User: How does a small helical binder grip a face of strands and loops where aromatic rings lie among charged and polar side chains? My target is a phage tail protein from Gammaproteobacteria.

Target: MGVLTQGTETWVKHGSPAVLTKIECITELSVGDDSVTEIETTCMEERESSTSEYGLVKPGEGSLKINTDPENETHVIILDLAQNKAKVEVFVGWSDGTAEPTLNGDIVTVPQGRSWTQFQAQLRKGPPIFDKDSLVNHTIPMKRQTPAFDTLKKQGTA

Starting minibinder: NSDADYTPEQREQAALARRLYREAGMSEAEVEEDIAWGFLSLFNMFQQLQDQDPDLTFEEFMRQVVAAQ

The two are predicted to dock like this:
């Protein structure tokens, strides 16, 4: 059985000392795909074919999108973090559970009764978008600094 | 964060992380910036993953992190 994206919840650990903030009302979330840089190896004299080889794997840029609500404290927080290009840790709780993460000092613990995706990223702020017949929104790119690590909910073994 | 705030185990693993960053070609200044910014968070993340995969070592984890940069 699959897991719905509706019911996904996202928290961000930020600041020193650490603060854990749940970002409310995210309308679109992407953790990004890793990309592989292709290195051109074709010699200049080559006339019939090109050659290339794969270089380093680079983590993809993810994003989160909000319909910006100036009265929502979590929107103000995430935009401020993005404006400052903050480095943060992101915890995405899948819809297969409802338990929330906890913060103890600088340590976030994700509960085992739920699947999680977590990673470190540097944020930046995209400009506000003013589309016709729409709500003002922001996309906040997340340049991952780690892989997106998945921890799946265990269902059947002790 | 500075090494003075680390436990002995954290200092040992921070030394490992520094070696892996250097092997990847990072300058000493870049290595120290990354450690100060993110080592404790990475160590915490490793511990959570190890709860799910007890055979995971910090070296294996850090090699994935370094490869992603």
């Amino acid at each position: 059985m699959g897991v719905l994206t509706q019911g996904t919840e996202t928290w961000v650990k930020h600041g020193s000392p650490a603060v854990l903030t749940k970002i409310e009302c995210i309308t679109e979330l992407s953790v990004g795909d890793d990309s592989v840089t292709e290195i051109e190896t074709t010699c200049m004299e080559e006339r019939e074919s090109s050659t290339s080889e794969y270089g380093l794997v680079k983590p993809g840029e993810g994003s989160l999108k909000i319909n910006t609500d100036p009265e929502n404290e979590t929107h103000v927080i995430i935009l401020d973090l993005a404006q400052n290009k903050a480095k943060v840790e992101v915890f995405v709780g899948w819809s297969d559970g409802t338990a929330e993460p906890t913060l103890n000092g600088d340590i976030v613990t994700v509960p085992q009764g739920r699947s999680w995706t977590q990673f470190q990223a540097q944020l930046r702020k995209g400009p506000p978008i003013f589309d016709k017949d729409s709500l003002v929104n922001h996309t906040i790119p997340m340049k991952r600094q780690t892989p997106a690590f998945d921890t799946l909910k265990k269902q059947g073994t002790a | 964060n500075s090494d003075a705030d680390y436990t002995p185990e954290q200092r040992e693993q921070a030394a490992l992380a520094r070696r892996l960053y250097r092997e990847a070609g990072m300058s000493e200044a870049e290595v120290e910036e990354d450690i100060a910014w993110g080592f404790l968070s990475l160590f915490n993340m490793f511990q959570q993953l190890q709860d799910q995969d007890p055979d995971l070592t910090f070296e294996e984890f850090m090699r994935q992190v370094v490869a992603a940069q």

Advisor: It has to cover the greasy patches while giving buried polar groups partners. All structures and outcomes here are computed, not measured.

User: Binder S41, in helix 2, hydrogen-bonds to target K13. Does S41T retain, exceed or fall short of the starting design's binding?

Advisor: It is predicted to fall short, and no reliable pose emerges. Threonine keeps the hydroxyl, but its extra methyl may crowd the site.

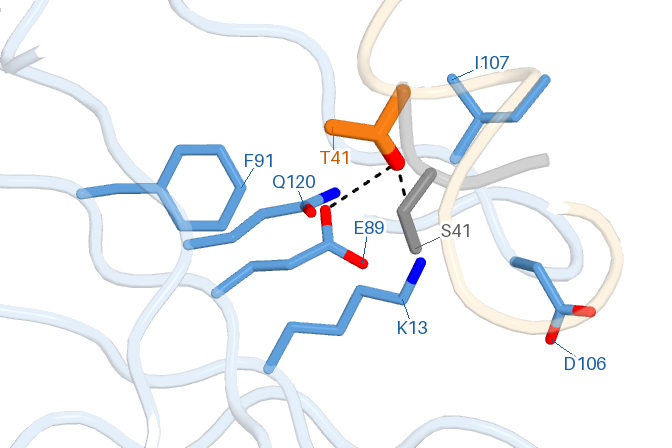
S41T near target K13 and E89, with the old side chain gray, the new one orange and target residues blue. Only one of the repeated predictions is pictured each time, with dashes for its possible hydrogen bonds; only those that persist from model to model count as bonds in the text.

User: Q48, also in helix 2, hydrogen-bonds to the backbone of target V108. Does Q48E bind more tightly?

Advisor: Yes, far more tightly in the prediction, making it the current lead. E48 hydrogen-bonds to target Q118 and the V110 backbone, probably because a carboxylate is a strong acceptor with glutamine's reach.

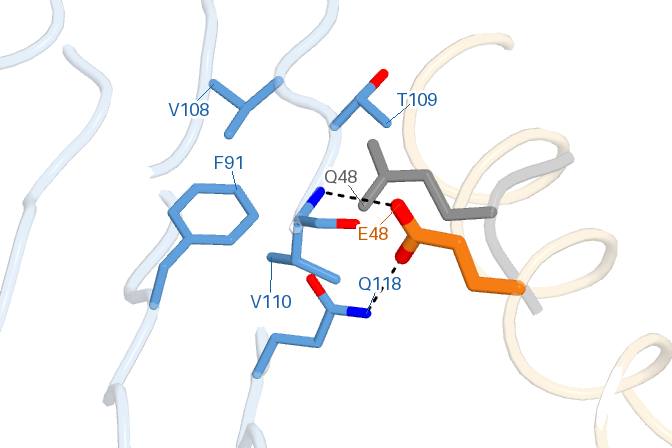
Q48E beside target V108, V110 and Q118.

User: Now L40 grazes target I107, S41 bonds to target K13 and E89, and A68 in helix 3 rests on target T146 and P147. Are L40F, S41D and A68S worth keeping together?

Advisor: Not especially; predicted binding barely changes, so the lead stands. The pose shifts: F40 finds no steady partner, D41 makes a backbone hydrogen bond with target Q120, and S68 touches P147. Binder M45 gains packing while W37 loses some, perhaps an even trade.

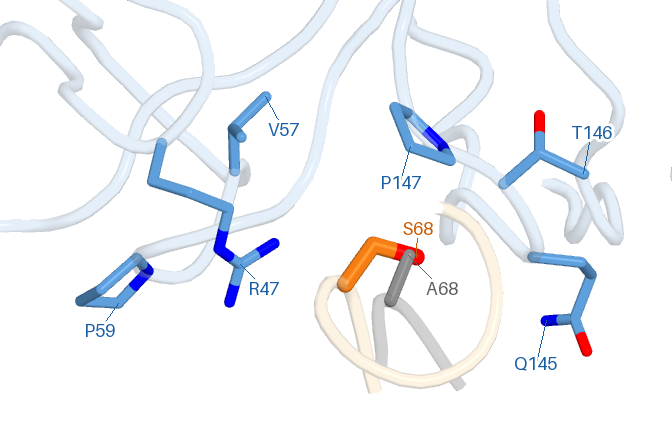
A68S near target T146 and P147.

User: F61 in helix 3 lies against target F149. Does F61L make a better or worse binder?

Advisor: A much worse one, as modelled, without a dependable pose. Leucine probably cannot replace the ring's broad contact.

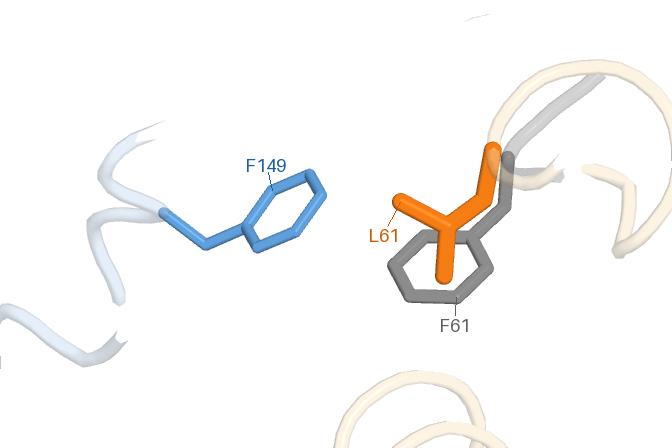
F61L laid onto the earlier pose, beside target F149.

User: D51 brushes target Q112 and K154, Q64 brushes target P147 and F149, and the terminal Q69 bonds to target Q145's backbone. With D51K, Q64T and Q69M, does binding go down?

Advisor: Yes, predicted binding drops sharply. K51 has no steady contact, T64 and M69 only skim the target, and binder E48 loses its hydrogen bonds. That loss may be the cause, but this variant cannot single out one change.

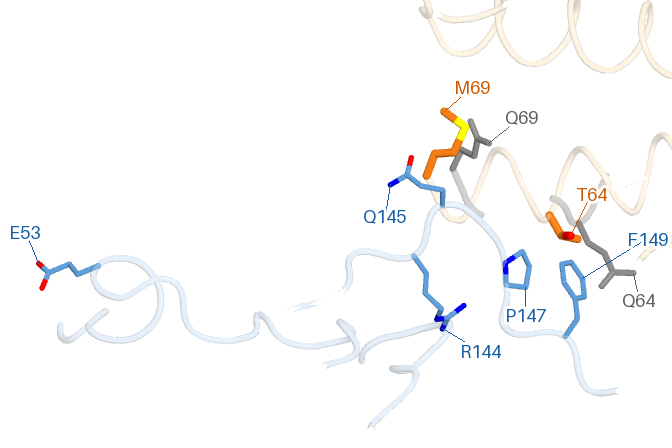
Q69M and Q64T near target Q145, P147 and F149.

User: How does S41D alone compare with the lead, where serine bonds to target K13 and E89?

Advisor: Its predicted binding falls short. The pose shifts, D41 makes a backbone bond with target Q120, and binder W37 and N44 lose contacts. Aspartate may sit poorly near the acidic E89. Apparently L40F, A68S or both offset this cost earlier.

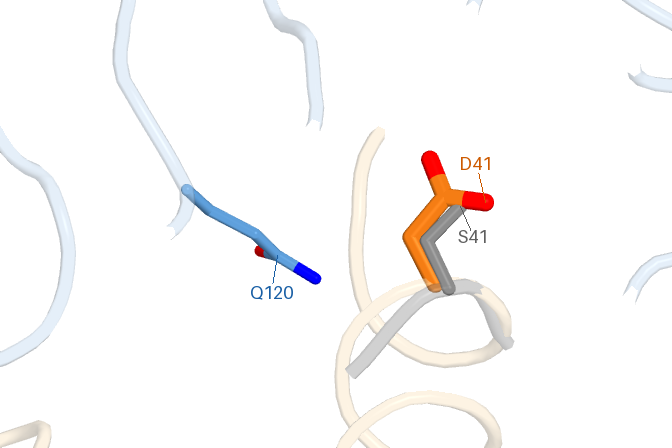
S41D near target Q120, with the old binder laid onto the new pose.

User: L42 packs against target Q120, while L40 and A67 graze target I107 and V57, respectively. Do L40S, L42V and A67S tighten binding?

Advisor: No, it is predicted to be far weaker, with no convincing pose. Shrinking both leucines could undermine helix 2's packing, though the changes are not separated.

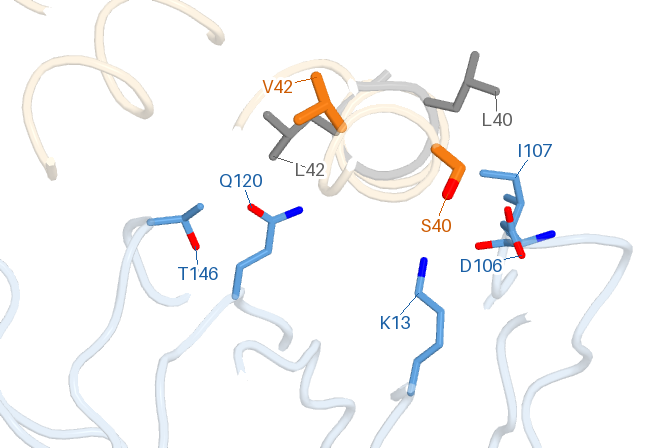
L40S and L42V laid onto the earlier pose, near target I107 and Q120.

User: D3, in the opening loop, has no steady target contact. Is D3E worth adopting?

Advisor: Yes, predicted binding improves, and this becomes the current lead. Binder N1 gains a backbone bond with target D106, and binder L49 packs on target T151. E3 itself still has no steady partner, so any effect is presumably indirect.

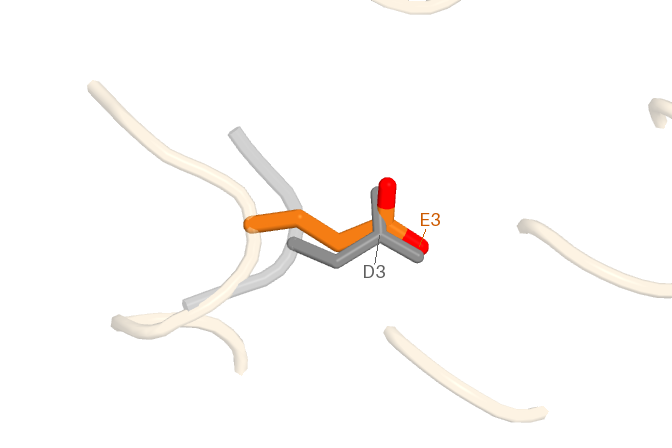
D3E, with no target residue close enough to draw.

User: S41 bonds to target K13 and E89, L42 meets target Q120, and M45 meets target Q118. Better or worse with S41T, L42D and M45I?

Advisor: Far worse by prediction, and the pose is unresolved. S41T was already unfavorable alone; a charge at 42 and branching at 45 may add to the damage.

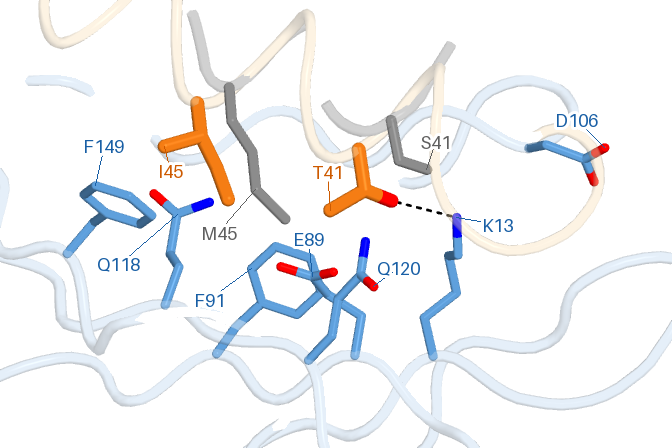
S41T and M45I near target K13, E89, Q118 and F149.

User: D51 now hydrogen-bonds to target Q112. Does binding drop with D51K alone?

Advisor: Yes, steeply in the model. K51 finds no steady partner, binder E48 loses its bonds, and binder L49 leaves target T151. Lysine cannot accept aspartate's hydrogen bond and may be repelled by target K154. This change could account for the earlier decline alongside Q64T and Q69M.

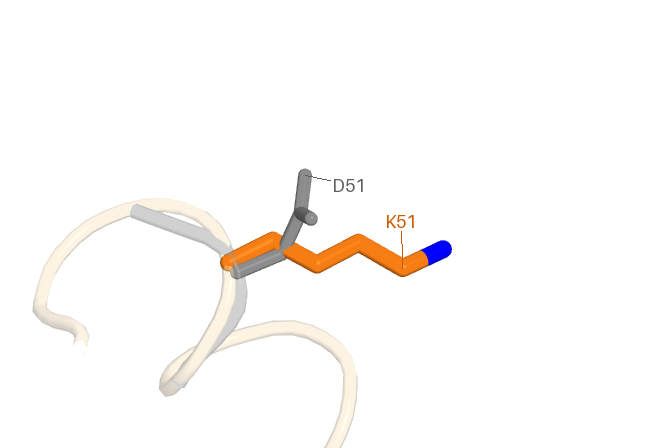
D51K, with the old binder laid onto the new pose and no target residue close enough to draw.

User: L42 sits against target Q120. Does L42M match, beat or trail the lead?

Advisor: It is predicted to trail by a wide margin. M42 only grazes Q120, and binder E48, L49 and D51 all lose contacts. Leucine's shape may seat the helix in a way flexible methionine cannot.

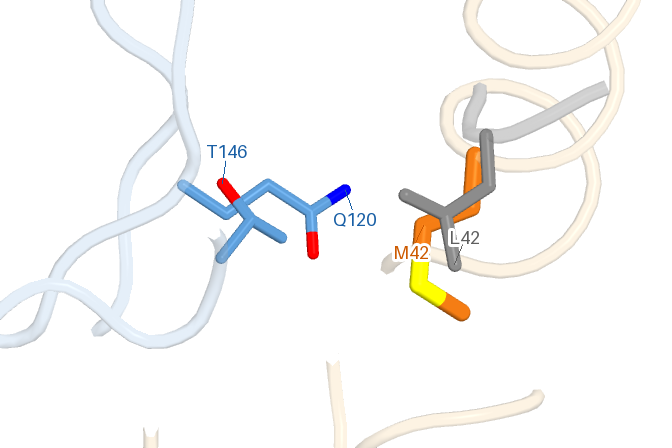
L42M near target Q120 and T146.

User: E48 bonds to target V110 and Q118, F61 touches target F149, and A68 touches target T146 and P147. Is binding tighter with E48R, F61I and A68I?

Advisor: No, it is expected to be weaker. R48 keeps the Q118 bond but merely packs on V110. I61 still meets F149, and I68 also reaches target V57 and P59. Binder N44, D51 and V65 lose contacts, which may outweigh the added packing.

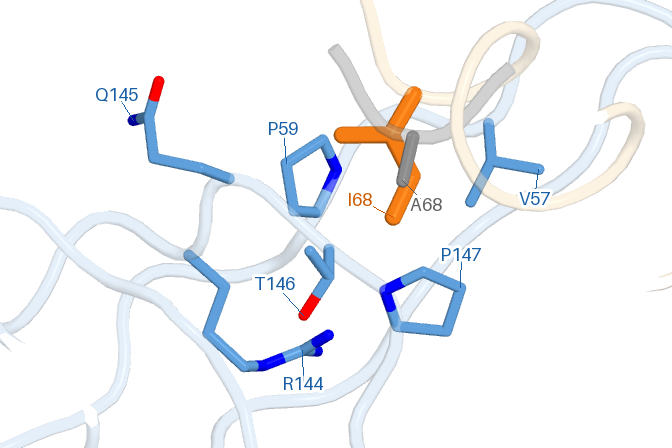
A68I among target V57, P59, T146 and P147.

User: V65 in helix 3 packs against target F149. Would V65L be worth keeping?

Advisor: No, predicted binding declines greatly, leaving no trustworthy pose. The space probably suits valine but not a longer side chain.

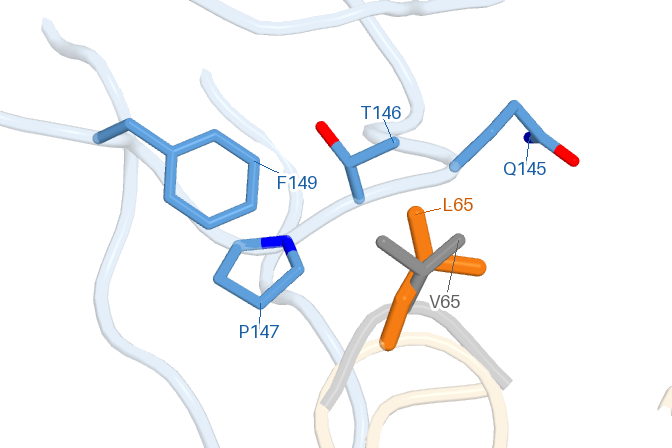
V65L near target T146, P147 and F149.

User: W37 covers target K87, V88 and Q120, L42 also meets Q120, and E48 bonds to target V110 and Q118. Do W37Q, L42S and E48N help or hurt?

Advisor: They are predicted to hurt badly, and no pose is secure. Together they remove hydrophobic bulk and shorten the side chain at 48; each one's share is unknown.

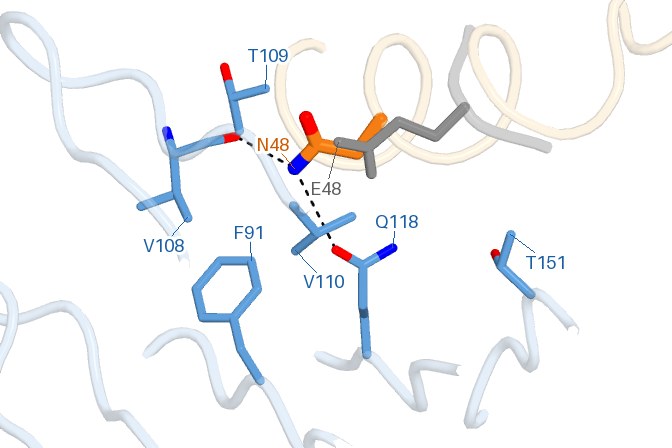
E48N near target V108, V110 and Q118.

User: M26 and V66 lack steady target contacts, while E48 holds target V110 and Q118. Does binding fall with M26R, E48Q and V66I?

Advisor: Yes, the computed fall is large. R26 and I66 remain uninvolved, Q48 only skims its neighbors, and binder D34, L49 and D51 lose contacts. Losing the carboxylate is the likeliest cause, given the earlier gain from Q48E.

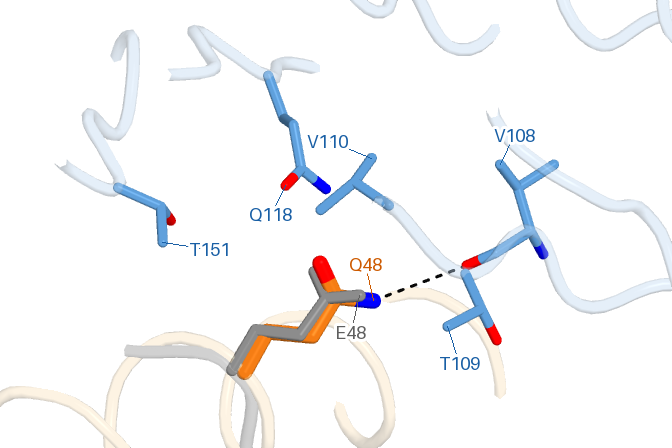
E48Q near target V108, V110 and Q118.

User: Binder D34 forms a salt bridge with target K87, S41 bonds to target K13 and E89, and A68 rests on target T146 and P147. How do D34E, S41D and A68S compare with the lead?

Advisor: They exceed its predicted binding and are carried forward. The pose shifts: E34 has no steady contact, D41 takes over the K87 salt bridge, and S68 touches P147. Binder M45 gains target E89 and F119. The new charge pairing may explain why aspartate suits 41 here, but no single change can take the credit.

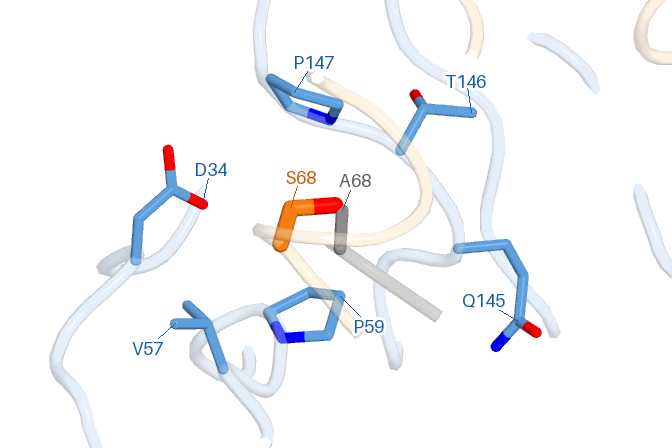
A68S near target P59, T146 and P147.

User: Which design is best overall, and what does this target want?

Advisor: That latest variant, carrying D3E, D34E, S41D, Q48E and A68S, is predicted to bind far better than the start, with a confidently modelled interface.

Final design: NSEADYTPEQREQAALARRLYREAGMSEAEVEEEIAWGFLDLFNMFQELQDQDPDLTFEEFMRQVVASQ

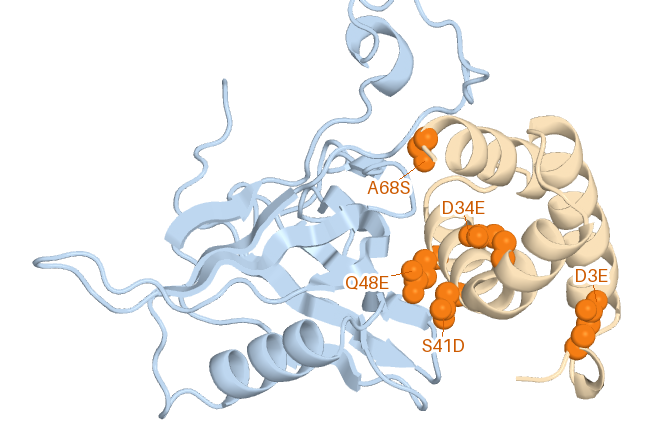
The final complex, with the target pale blue, the binder pale orange and the changed side chains as orange spheres.

The predictions favor glutamate at binder position 48, which in the final design pairs with target K13 and bonds to Q118 and the V108 backbone, despite nearby E89. They favor aspartate at 51 over lysine, and an aromatic ring at 61 against target F149. Compact V65 suits the spot by target T146, and leucine is preferred at 42, although it is no longer a main contact.

W37 on target K87 and M45 across target Q118 to Q120 supply broad packing, though neither was changed alone. Aspartate at 41 is favored only in combination, where it reaches K87. Avoid threonine at 41, methionine at 42, a neutral amide at 48, lysine at 51, and leucine at 61 or 65.